Student: How can a nanobody grip a site that mixes greasy side chains with acidic loops and exposed backbone? The target is the small subunit of nitrite reductase (NAD(P)H) from Actinomycetota.

Target sequence: MTATTPAGTLVAVCSYDDLAPDLGVAALVDGEQIAVFLLADGSLWAVQNLCPFSGAHVISRGITGTRGDTPTIASPVYKQVFSLVSGECMATMDKGPLPGRSPNLATYPVTLDNGQVNICVPDRT

Starting nanobody: EVQLVESGGGLVQPGGSLRLSCAASGRTDDIYNVGWFRQAPGKGRELVASINYLLDKTYYPDSVEGRFTISRDNAKRMVYLQMNSLRAEDTAVYYCAARLRGEYTNGPDYWGQGTQVTVSS

Predicted structure:
């Protein structure tokens, strides 16, 4: 088993067995809620669970999709669409994010190791 | 690292069948998922089947469900795509792709070079 991390700390978030294709799960990591998705192609993605448009921690309950080759997640409240790759908001649905929030989602690199799903959380400074 | 080579493509009439093969070499013990994708000219790549070795599950989109079947033979390090009841819209280059444990799973997959399938009367 030879996992490497970029800049940060690997944190276990769930067992792979907790996941089902195209369904999200929420995990709490150092006070932050993280949405984790397994997609039908076997890929794993992790983004913030907080929706910057609704203010609710609901991204994990959204609907997965694609735009071109890019996997996406749609927030369940107002249907904003985000790239799972970059976190970029790709459709605002004619709304702005709540004051003080980026329209985009934070993203986290993911590893799979001995059936354990981990994310790389940036080191605190 | 893993190398993948597809074979079994060709020309077939509508309603016909083909079986594609994906031969894997290298670090094949680390593979946890194999998918078959297709790409028609001017279109993006579309997943048409996947097999997840850890969950022991297969997936098919509605467009091919009931017509395509993915299977594997671990002793031969092969993954197969059986395609039945082929239609003109199934015409594409078909690729297999693998994901490996121990690497970033939201990073690049390992892809084969593709095999052409043409459904034409």
């Amino acid at each position: 088993m030879t996992a490497t991390t970029p800049a940060g700390t690997l944190v276990a978030v769930c067992s792979y067995d907790d996941l089902a294709p195209d369904l999200g799960v929420a995990a709490l990591v150092d006070g932050e809620q993280i949405a984790v998705f397994l997609l039908a192609d076997g890929s794993l993605w992790a983004v913030q669970n907080l929706c910057p448009f609704s203010g609710a921690h609901v991204i994990s309950r959204g609907i997965t999709g694609t735009r071109g080759d890019t996997p996406t997640i749609a927030s369940p409240v107002y249907k904003q669409v985000f790239s799972l790759v970059s976190g970029e908001c790709m459709a605002t649905m004619d709304k702005g994010p709540l004051p003080g929030r980026s329209p985009n989602l934070a993203t986290y690199p993911v590893t799979l190791d001995n059936g354990q799903v981990n994310i790389c959380v940036p080191d605190r400074t | 690292e893993v190398q993948l080579v597809e074979s079994g493509g060709g020309l077939v009439q509508p309603g016909g069948s083909l079986r594609l093969s994906c031969a894997a070499s290298g670090r094949t013990d680390d593979i946890y998922n194999v998918g078959w994708f297709r790409q028609a000219p001017g279109k993006g790549r579309e997943l048409v089947a996947s097999i997840n070795y850890l969950l022991d599950k297969t997936y098919y989109p509605d467009s091919v469900e009931g017509r395509f079947t993915i299977s594997r033979d671990n002793a031969k390090r092969m993954v197969y795509l059986q395609m039945n009841s082929l239609r003109a819209e199934d015409t594409a280059v078909y690729y297999c792709a693998a994901r490996l444990r121990g690497e970033y799973t939201n990073g690049p997959d390992y892809w084969g070079q593709g095999t052409q399938v043409t459904v034409s009367s």

Tutor: Every structure and outcome here is a computed prediction, not an assay measurement. Numbering is sequential along each chain, without an antibody scheme.

At the start, the binder's Tyr32, Asn52, Leu54 and Leu55 gather around target Tyr16. Binder Asn33, Arg99 and their neighbours meet the target's Ala40 to Ser43 stretch, while CDR3 forms backbone hydrogen bonds with the target strand running from Val110 to Leu112. Each variant is made from the best design so far, which we call the reference.

Student: I need a binder at least as good as the reference. Does asparagine 33 to tyrosine clear that bar?

Tutor: No, it is predicted to fall far short. In CDR1, Asn33 hydrogen-bonds to the backbone of target Asp41 and rests against Gly42. With tyrosine, no reliable binding arrangement emerges. Its large ring may fit poorly there.

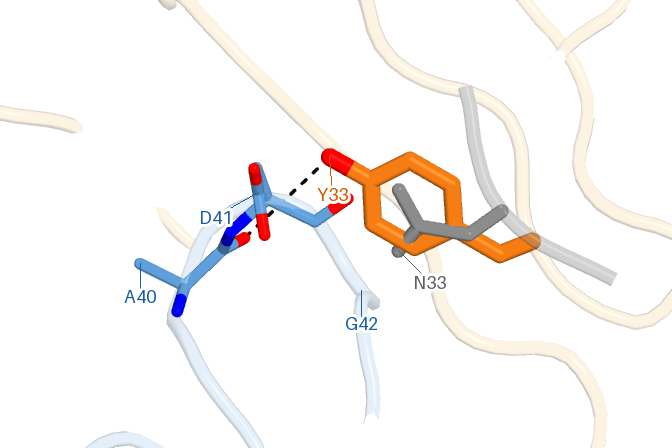
Asparagine 33 to tyrosine, with the old side chain gray, the new one orange, and target Ala40, Asp41 and Gly42 blue. These views use one predicted model apiece and draw its polar contacts as dashes; the text goes by what most predictions agree on, which may be fewer bonds.

Student: Would arginine 99 to tyrosine make it bind any differently?

Tutor: Yes, more weakly in the prediction. Arg99 in CDR3 forms a salt bridge with target Asp41, bonds to its backbone, and touches Gly42 and Ser43. The variant cannot be placed with confidence, plausibly because tyrosine gives up that charge pairing.

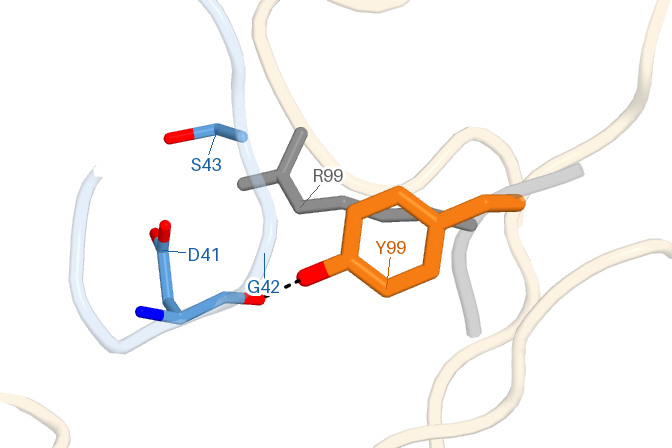
Arginine 99 to tyrosine, beside target Asp41, Gly42 and Ser43.

Student: Is arginine 101 to glutamate enhancing, neutral or detrimental for affinity?

Tutor: Enhancing, as modelled, so this becomes the reference. Arg101 in CDR3 only grazes target Leu112. Glutamate settles against it and hydrogen-bonds to the backbone of Asn114 and Gly115. A carboxylate can accept bonds from backbone NH groups, which arginine cannot, and that probably explains the gain. Binder Thr105 also gains a bond to the backbone of target Leu44.

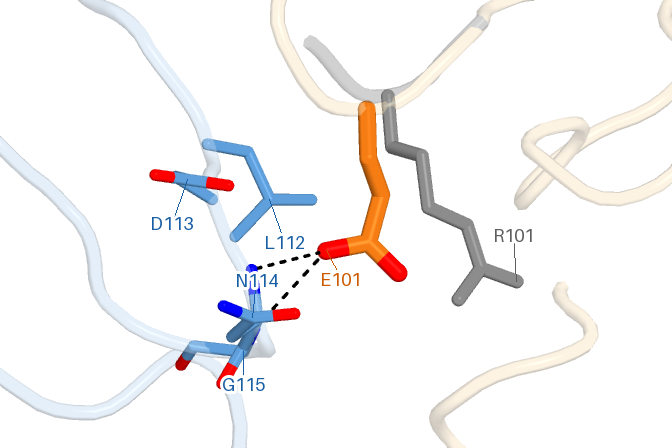
Arginine 101 to glutamate, beside target Leu112 through Gly115.

Student: Is a variant with asparagine 33 to proline and tyrosine 59 to tryptophan worse at binding?

Tutor: No, predicted binding is comparable, and the reference stays. Pro33 loses target Gly42, while position 59 in CDR2 trades target Ala40 for Pro21. The binder shifts, its Asn52 gaining a hydrogen bond to target Asp17 as its Tyr32 and Ser50 lose theirs to the target backbone. Gains and losses may cancel.

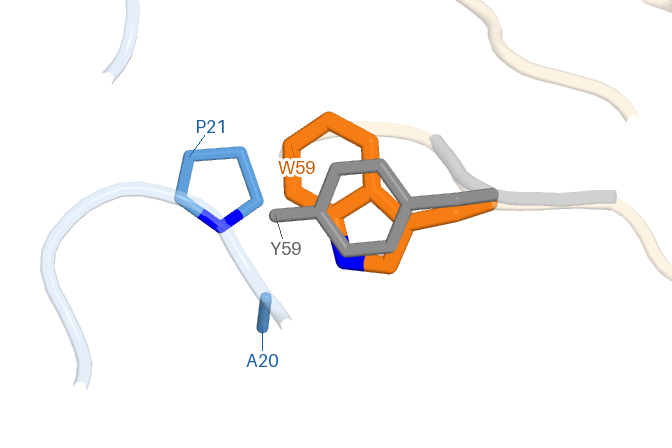
Tyrosine 59 to tryptophan near target Ala20 and Pro21, with the old binder laid onto the new pose.

Student: Does asparagine 33 to glutamate, with glutamate 103 to aspartate, at least match the reference?

Tutor: No, it falls far short in the prediction. In the reference, Asn33 touches target Gly42, and Glu103 in CDR3 skims target Val110 to Leu112. The variant has no dependable pose. Repulsion between Glu33 and target Asp41 is possible, but neither substitution is isolated.

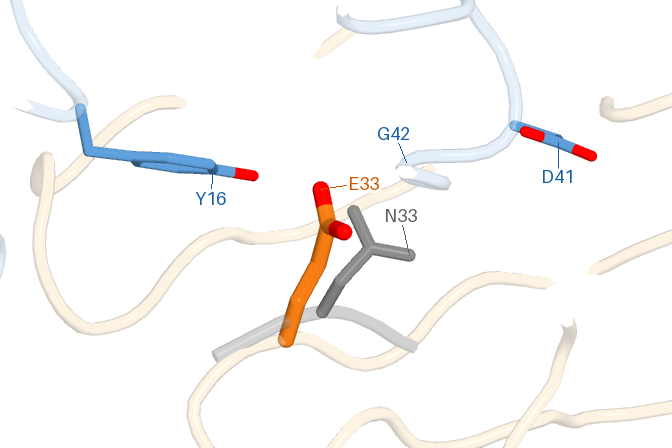
Asparagine 33 to glutamate, with target Tyr16, Asp41 and Gly42.

Student: Would leucine 55 to phenylalanine plus tyrosine 59 to histidine change binding?

Tutor: Yes, it is expected to weaken. In CDR2, Phe55 keeps leucine's contact with target Tyr16 and adds Asp17, while His59 still meets target Ala40. These contacts don't explain the decline.

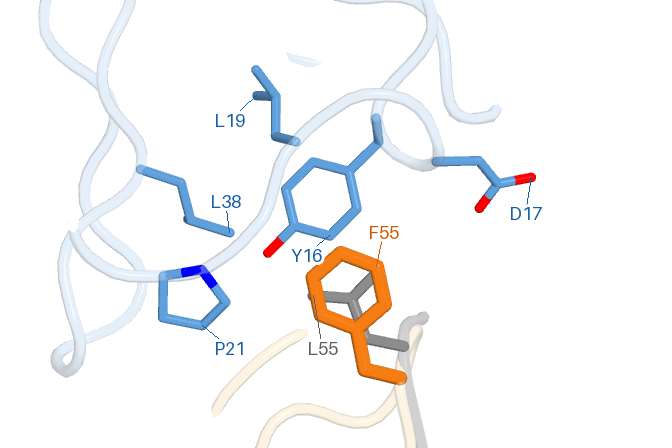
Leucine 55 to phenylalanine, with target Tyr16, Asp17, Leu19, Pro21 and Leu38.

Student: How would you classify leucine 55 to lysine?

Tutor: Strongly detrimental to predicted affinity. Leucine lies against target Tyr16, whereas lysine finds no lasting partner. The binder shifts and picks up other contacts, but its Tyr32 and Asn33 lose target Gly42, and its Leu47 loses Ala40. A flexible, charged side chain seems a poor replacement for nonpolar cover on that ring.

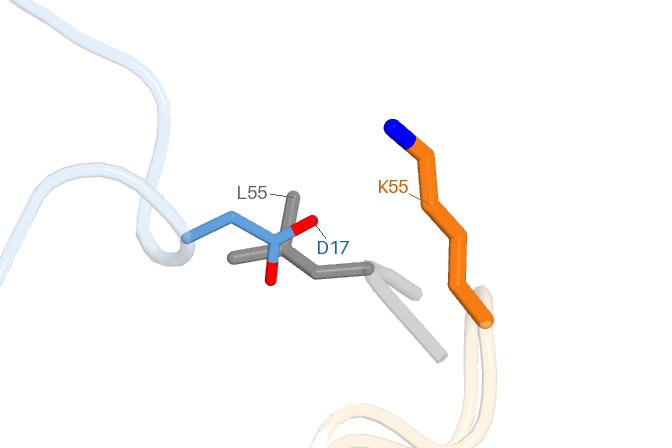
Leucine 55 to lysine near target Asp17, with the old binder laid onto the new pose.

Student: Is leucine 54 to proline with threonine 105 to aspartate worse than the reference?

Tutor: Yes, computed binding is worse. Position 54 in CDR2 still touches target Tyr16. In CDR3, Asp105 keeps the backbone pairing with target Val110 but loses threonine's bond and packing with Leu44. Binder Glu101 also loses its bond to target Gly115 and sits near the like-charged Asp113. A charge beside Leu44 may be unwelcome, though proline could contribute.

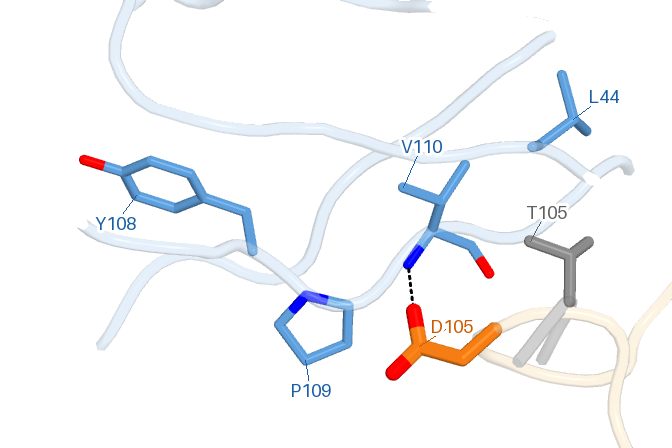
Threonine 105 to aspartate, with target Leu44, Tyr108, Pro109 and Val110.

Student: Does valine 34 to methionine with glutamate 101 to arginine meet the reference's standard?

Tutor: No, it is predicted to fall short. Position 34 in CDR1 has no stable target contact either way. Arg101 touches target Leu112 but loses the bonds to Asn114 and Gly115, and binder Thr105 loses its bond to target Leu44. Undoing the earlier gain is the likely cause.

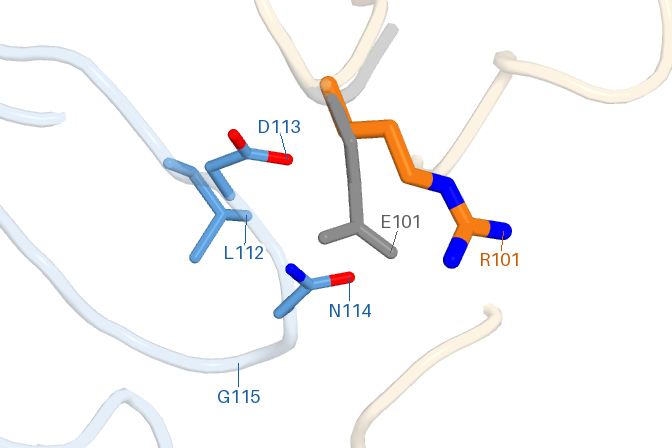
Glutamate 101 to arginine, beside target Leu112 through Gly115.

Student: Would asparagine 52 to methionine and glutamate 101 to valine make any difference?

Tutor: Yes, modelled binding is weaker. Asn52 in CDR2 touches and hydrogen-bonds to target Tyr16, whereas methionine lies against Pro21, Leu38 and Ala40. Val101 keeps target Leu112, but its side chain cannot bond to the loop beyond. Both substitutions give up hydrogen bonds, so either could be responsible.

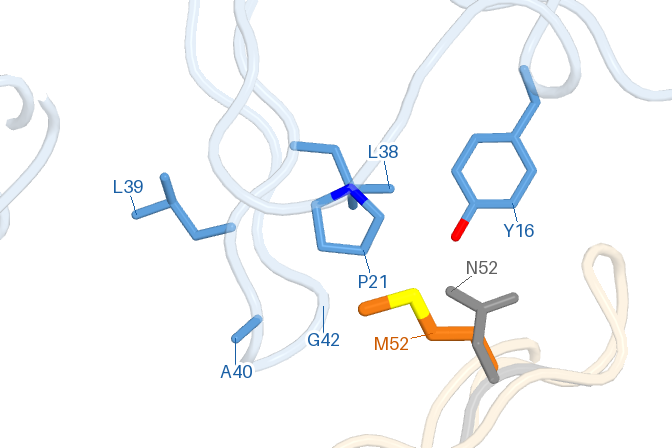
Asparagine 52 to methionine, with target residues including Tyr16, Pro21, Leu38 and Ala40.

Student: Take asparagine 33 to aspartate with arginine 99 to glutamate: enhancing, neutral or detrimental?

Tutor: Detrimental, by prediction. Asp33 still touches target Gly42. Glu99 bonds to the backbone of target Ser43, but the salt bridge to Asp41 gives way to neighbouring negative charges. That suggests repulsion, although Asp33 may share the blame.

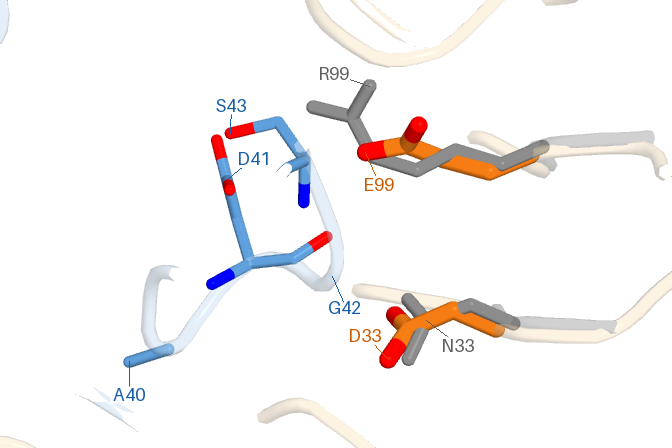
Arginine 99 to glutamate and asparagine 33 to aspartate, beside target Ala40 through Ser43.

Student: Is binding worse with tyrosine 32 to tryptophan, tyrosine 59 to tryptophan and asparagine 106 to leucine?

Tutor: Yes, it is predicted to be far worse. In the reference, Tyr32 in CDR1 touches target Tyr16 and Leu112 and bonds to the Gly42 backbone. Tyr59 meets target Ala40, and Asn106 in CDR3 brushes target Trp45. The variant's placement is too uncertain to show which substitution does the damage.

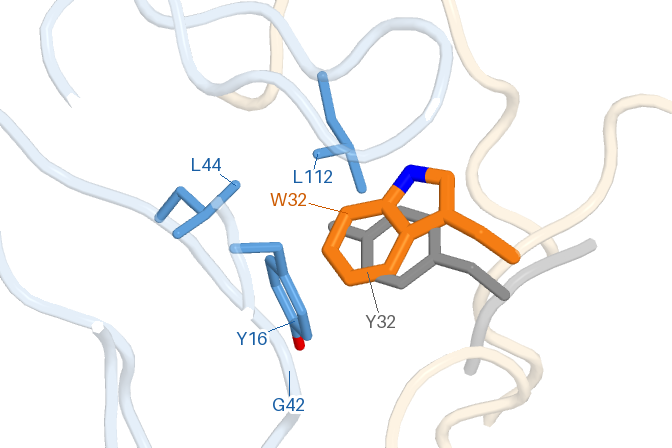
Tyrosine 32 to tryptophan, with target Tyr16, Gly42, Leu44 and Leu112.

Student: Does asparagine 33 to phenylalanine with glutamate 101 to lysine clear the bar?

Tutor: No, predicted binding falls far below it. Phe33 keeps target Gly42 and adds Asp41, but binder Tyr32 loses target Tyr16, and binder Ser50 loses its bond to Ala40. Lys101 hardly reaches target Leu112 and lacks glutamate's hydrogen bonds. Both substitutions plausibly hurt.

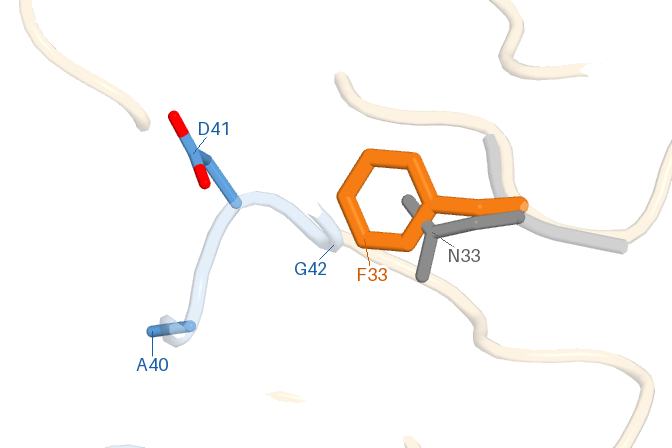
Asparagine 33 to phenylalanine, beside target Ala40, Asp41 and Gly42.

Student: Would asparagine 52 to aspartate with threonine 105 to valine bind any differently?

Tutor: Yes, more strongly as computed, and both substitutions enter the reference. Asp52 keeps the hydrogen bond and packing with target Tyr16. Val105 pairs its backbone with target Leu44, where threonine pairs with Val110, and nestles against Leu44, Val110 and Thr111. Binder Asn33 and Tyr104 lose some packing. Valine has threonine's shape with a methyl replacing the hydroxyl, which may suit this largely nonpolar patch, but the credit cannot be divided.

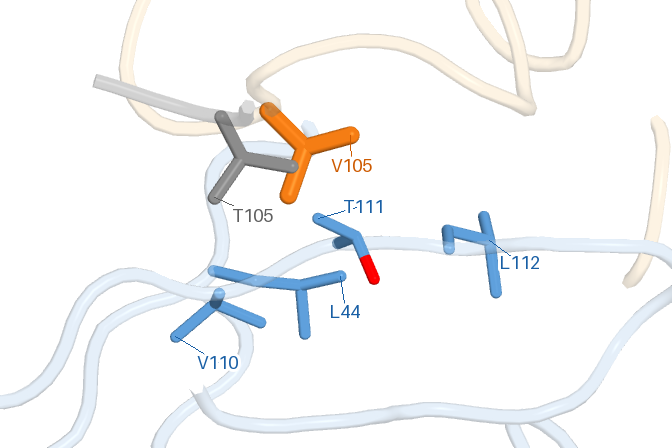
Threonine 105 to valine, with target Leu44, Val110, Thr111 and Leu112.

Student: How does tyrosine 32 to isoleucine rate for affinity?

Tutor: Detrimental in the prediction. Tyrosine spans target Tyr16, Leu112 and the Gly42 backbone, while isoleucine merely grazes Leu112. Binder Asn33 gains contacts with target Ala40 and Gly42, but Arg99 loses its hold on target Asp41, salt bridge included. Tyrosine's reach and hydroxyl may steady this whole region.

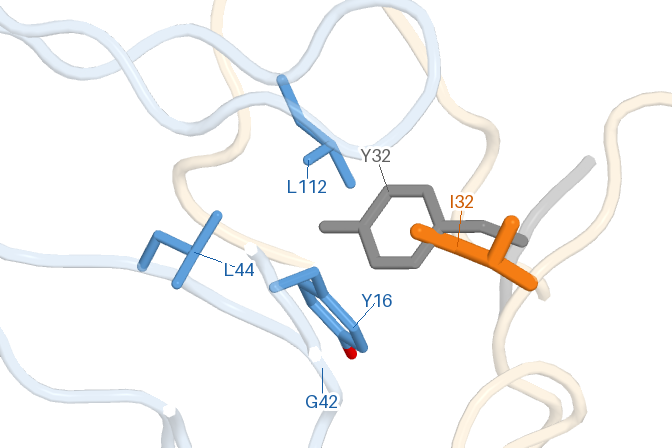
Tyrosine 32 to isoleucine, with target Tyr16, Gly42, Leu44 and Leu112.

Student: Is a variant combining asparagine 33 to phenylalanine, aspartate 52 to asparagine and glutamate 101 to lysine worse?

Tutor: Yes, far worse as modelled. In the reference, Asn33 lightly touches target Asp41 and Gly42, Asp52 bonds to target Tyr16, and Glu101 bonds to target Asn114 and Gly115. No trustworthy pose shows what replaces these contacts, but the result echoes the earlier pairing of Phe33 and Lys101.

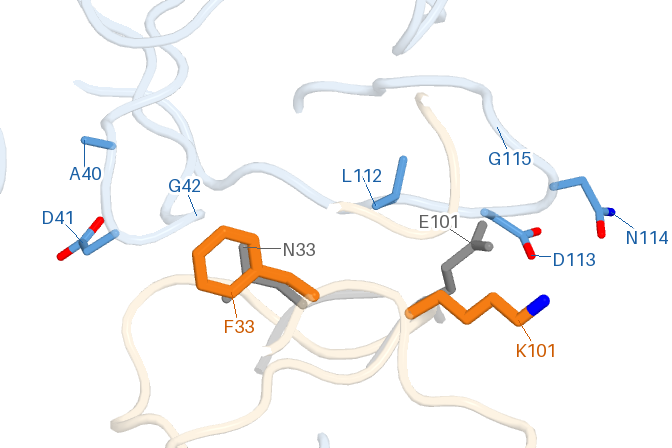
Glutamate 101 to lysine and asparagine 33 to phenylalanine, with target Ala40 through Gly42 and Leu112 through Gly115.

Student: Do asparagine 33 to histidine, tyrosine 59 to glycine and glutamate 103 to aspartate together at least equal the reference?

Tutor: Yes, the variant is predicted to surpass it and becomes the reference. Where asparagine makes only light contact, His33 hydrogen-bonds to the backbone of target Ala40, Asp41 and Gly42. Gly59 gives up target Ala40, binder Ser50 loses its bond there, and position 103 stays marginal. Histidine's compact, polar ring may suit this turn, though its contribution is not isolated.

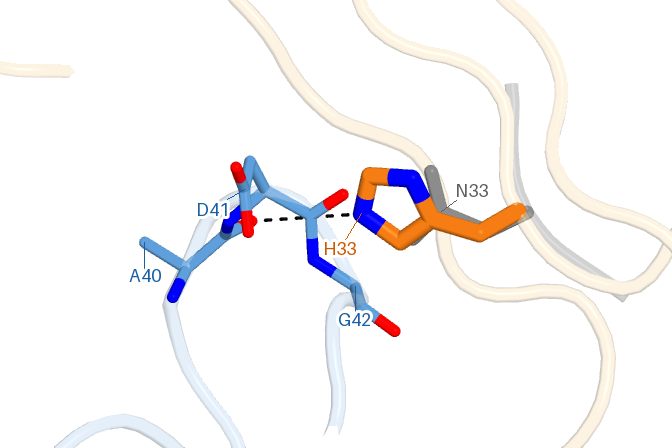
Asparagine 33 to histidine, beside target Ala40, Asp41 and Gly42.

Student: Which design is best overall?

Tutor: That last variant, which has a confidently modelled interface and far better predicted binding than the start. It carries His33, Asp52, Gly59, Glu101, Asp103 and Val105.

Final sequence: EVQLVESGGGLVQPGGSLRLSCAASGRTDDIYHVGWFRQAPGKGRELVASIDYLLDKTGYPDSVEGRFTISRDNAKRMVYLQMNSLRAEDTAVYYCAARLEGDYVNGPDYWGQGTQVTVSS

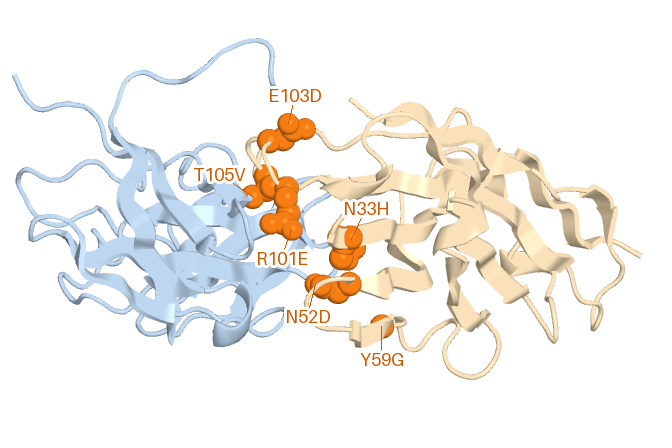
The final complex, with the target pale blue, the binder pale orange, and side chains that differ from the start as orange spheres.

Student: So what does this target want from a binder?

Tutor: The predictions favor hydrogen bonds to its exposed backbone, combined with cover for its nonpolar side chains. In CDR3, that means glutamate at 101 for the target's Asn114 and Gly115, the only gain traced to a single substitution, and arginine at 99 for target Asp41. Binder Gly102 and Val105 pair with the target backbone, with valine and Tyr104 adding packing.

Around target Tyr16, they favor binder Tyr32, leucines at 54 and 55, and a short hydrogen-bonding residue at 52. Histidine at 33 appears to suit the Ala40 to Gly42 turn, although its support, like that for Asp52 and Val105, comes from combined substitutions.

They argue against tyrosine at 33 or 99, isoleucine at 32, lysine at 55 and a positive charge at 101. With less certainty, because other substitutions accompany them, they also disfavor phenylalanine at 33 and acidic side chains at 33, 99 or 105.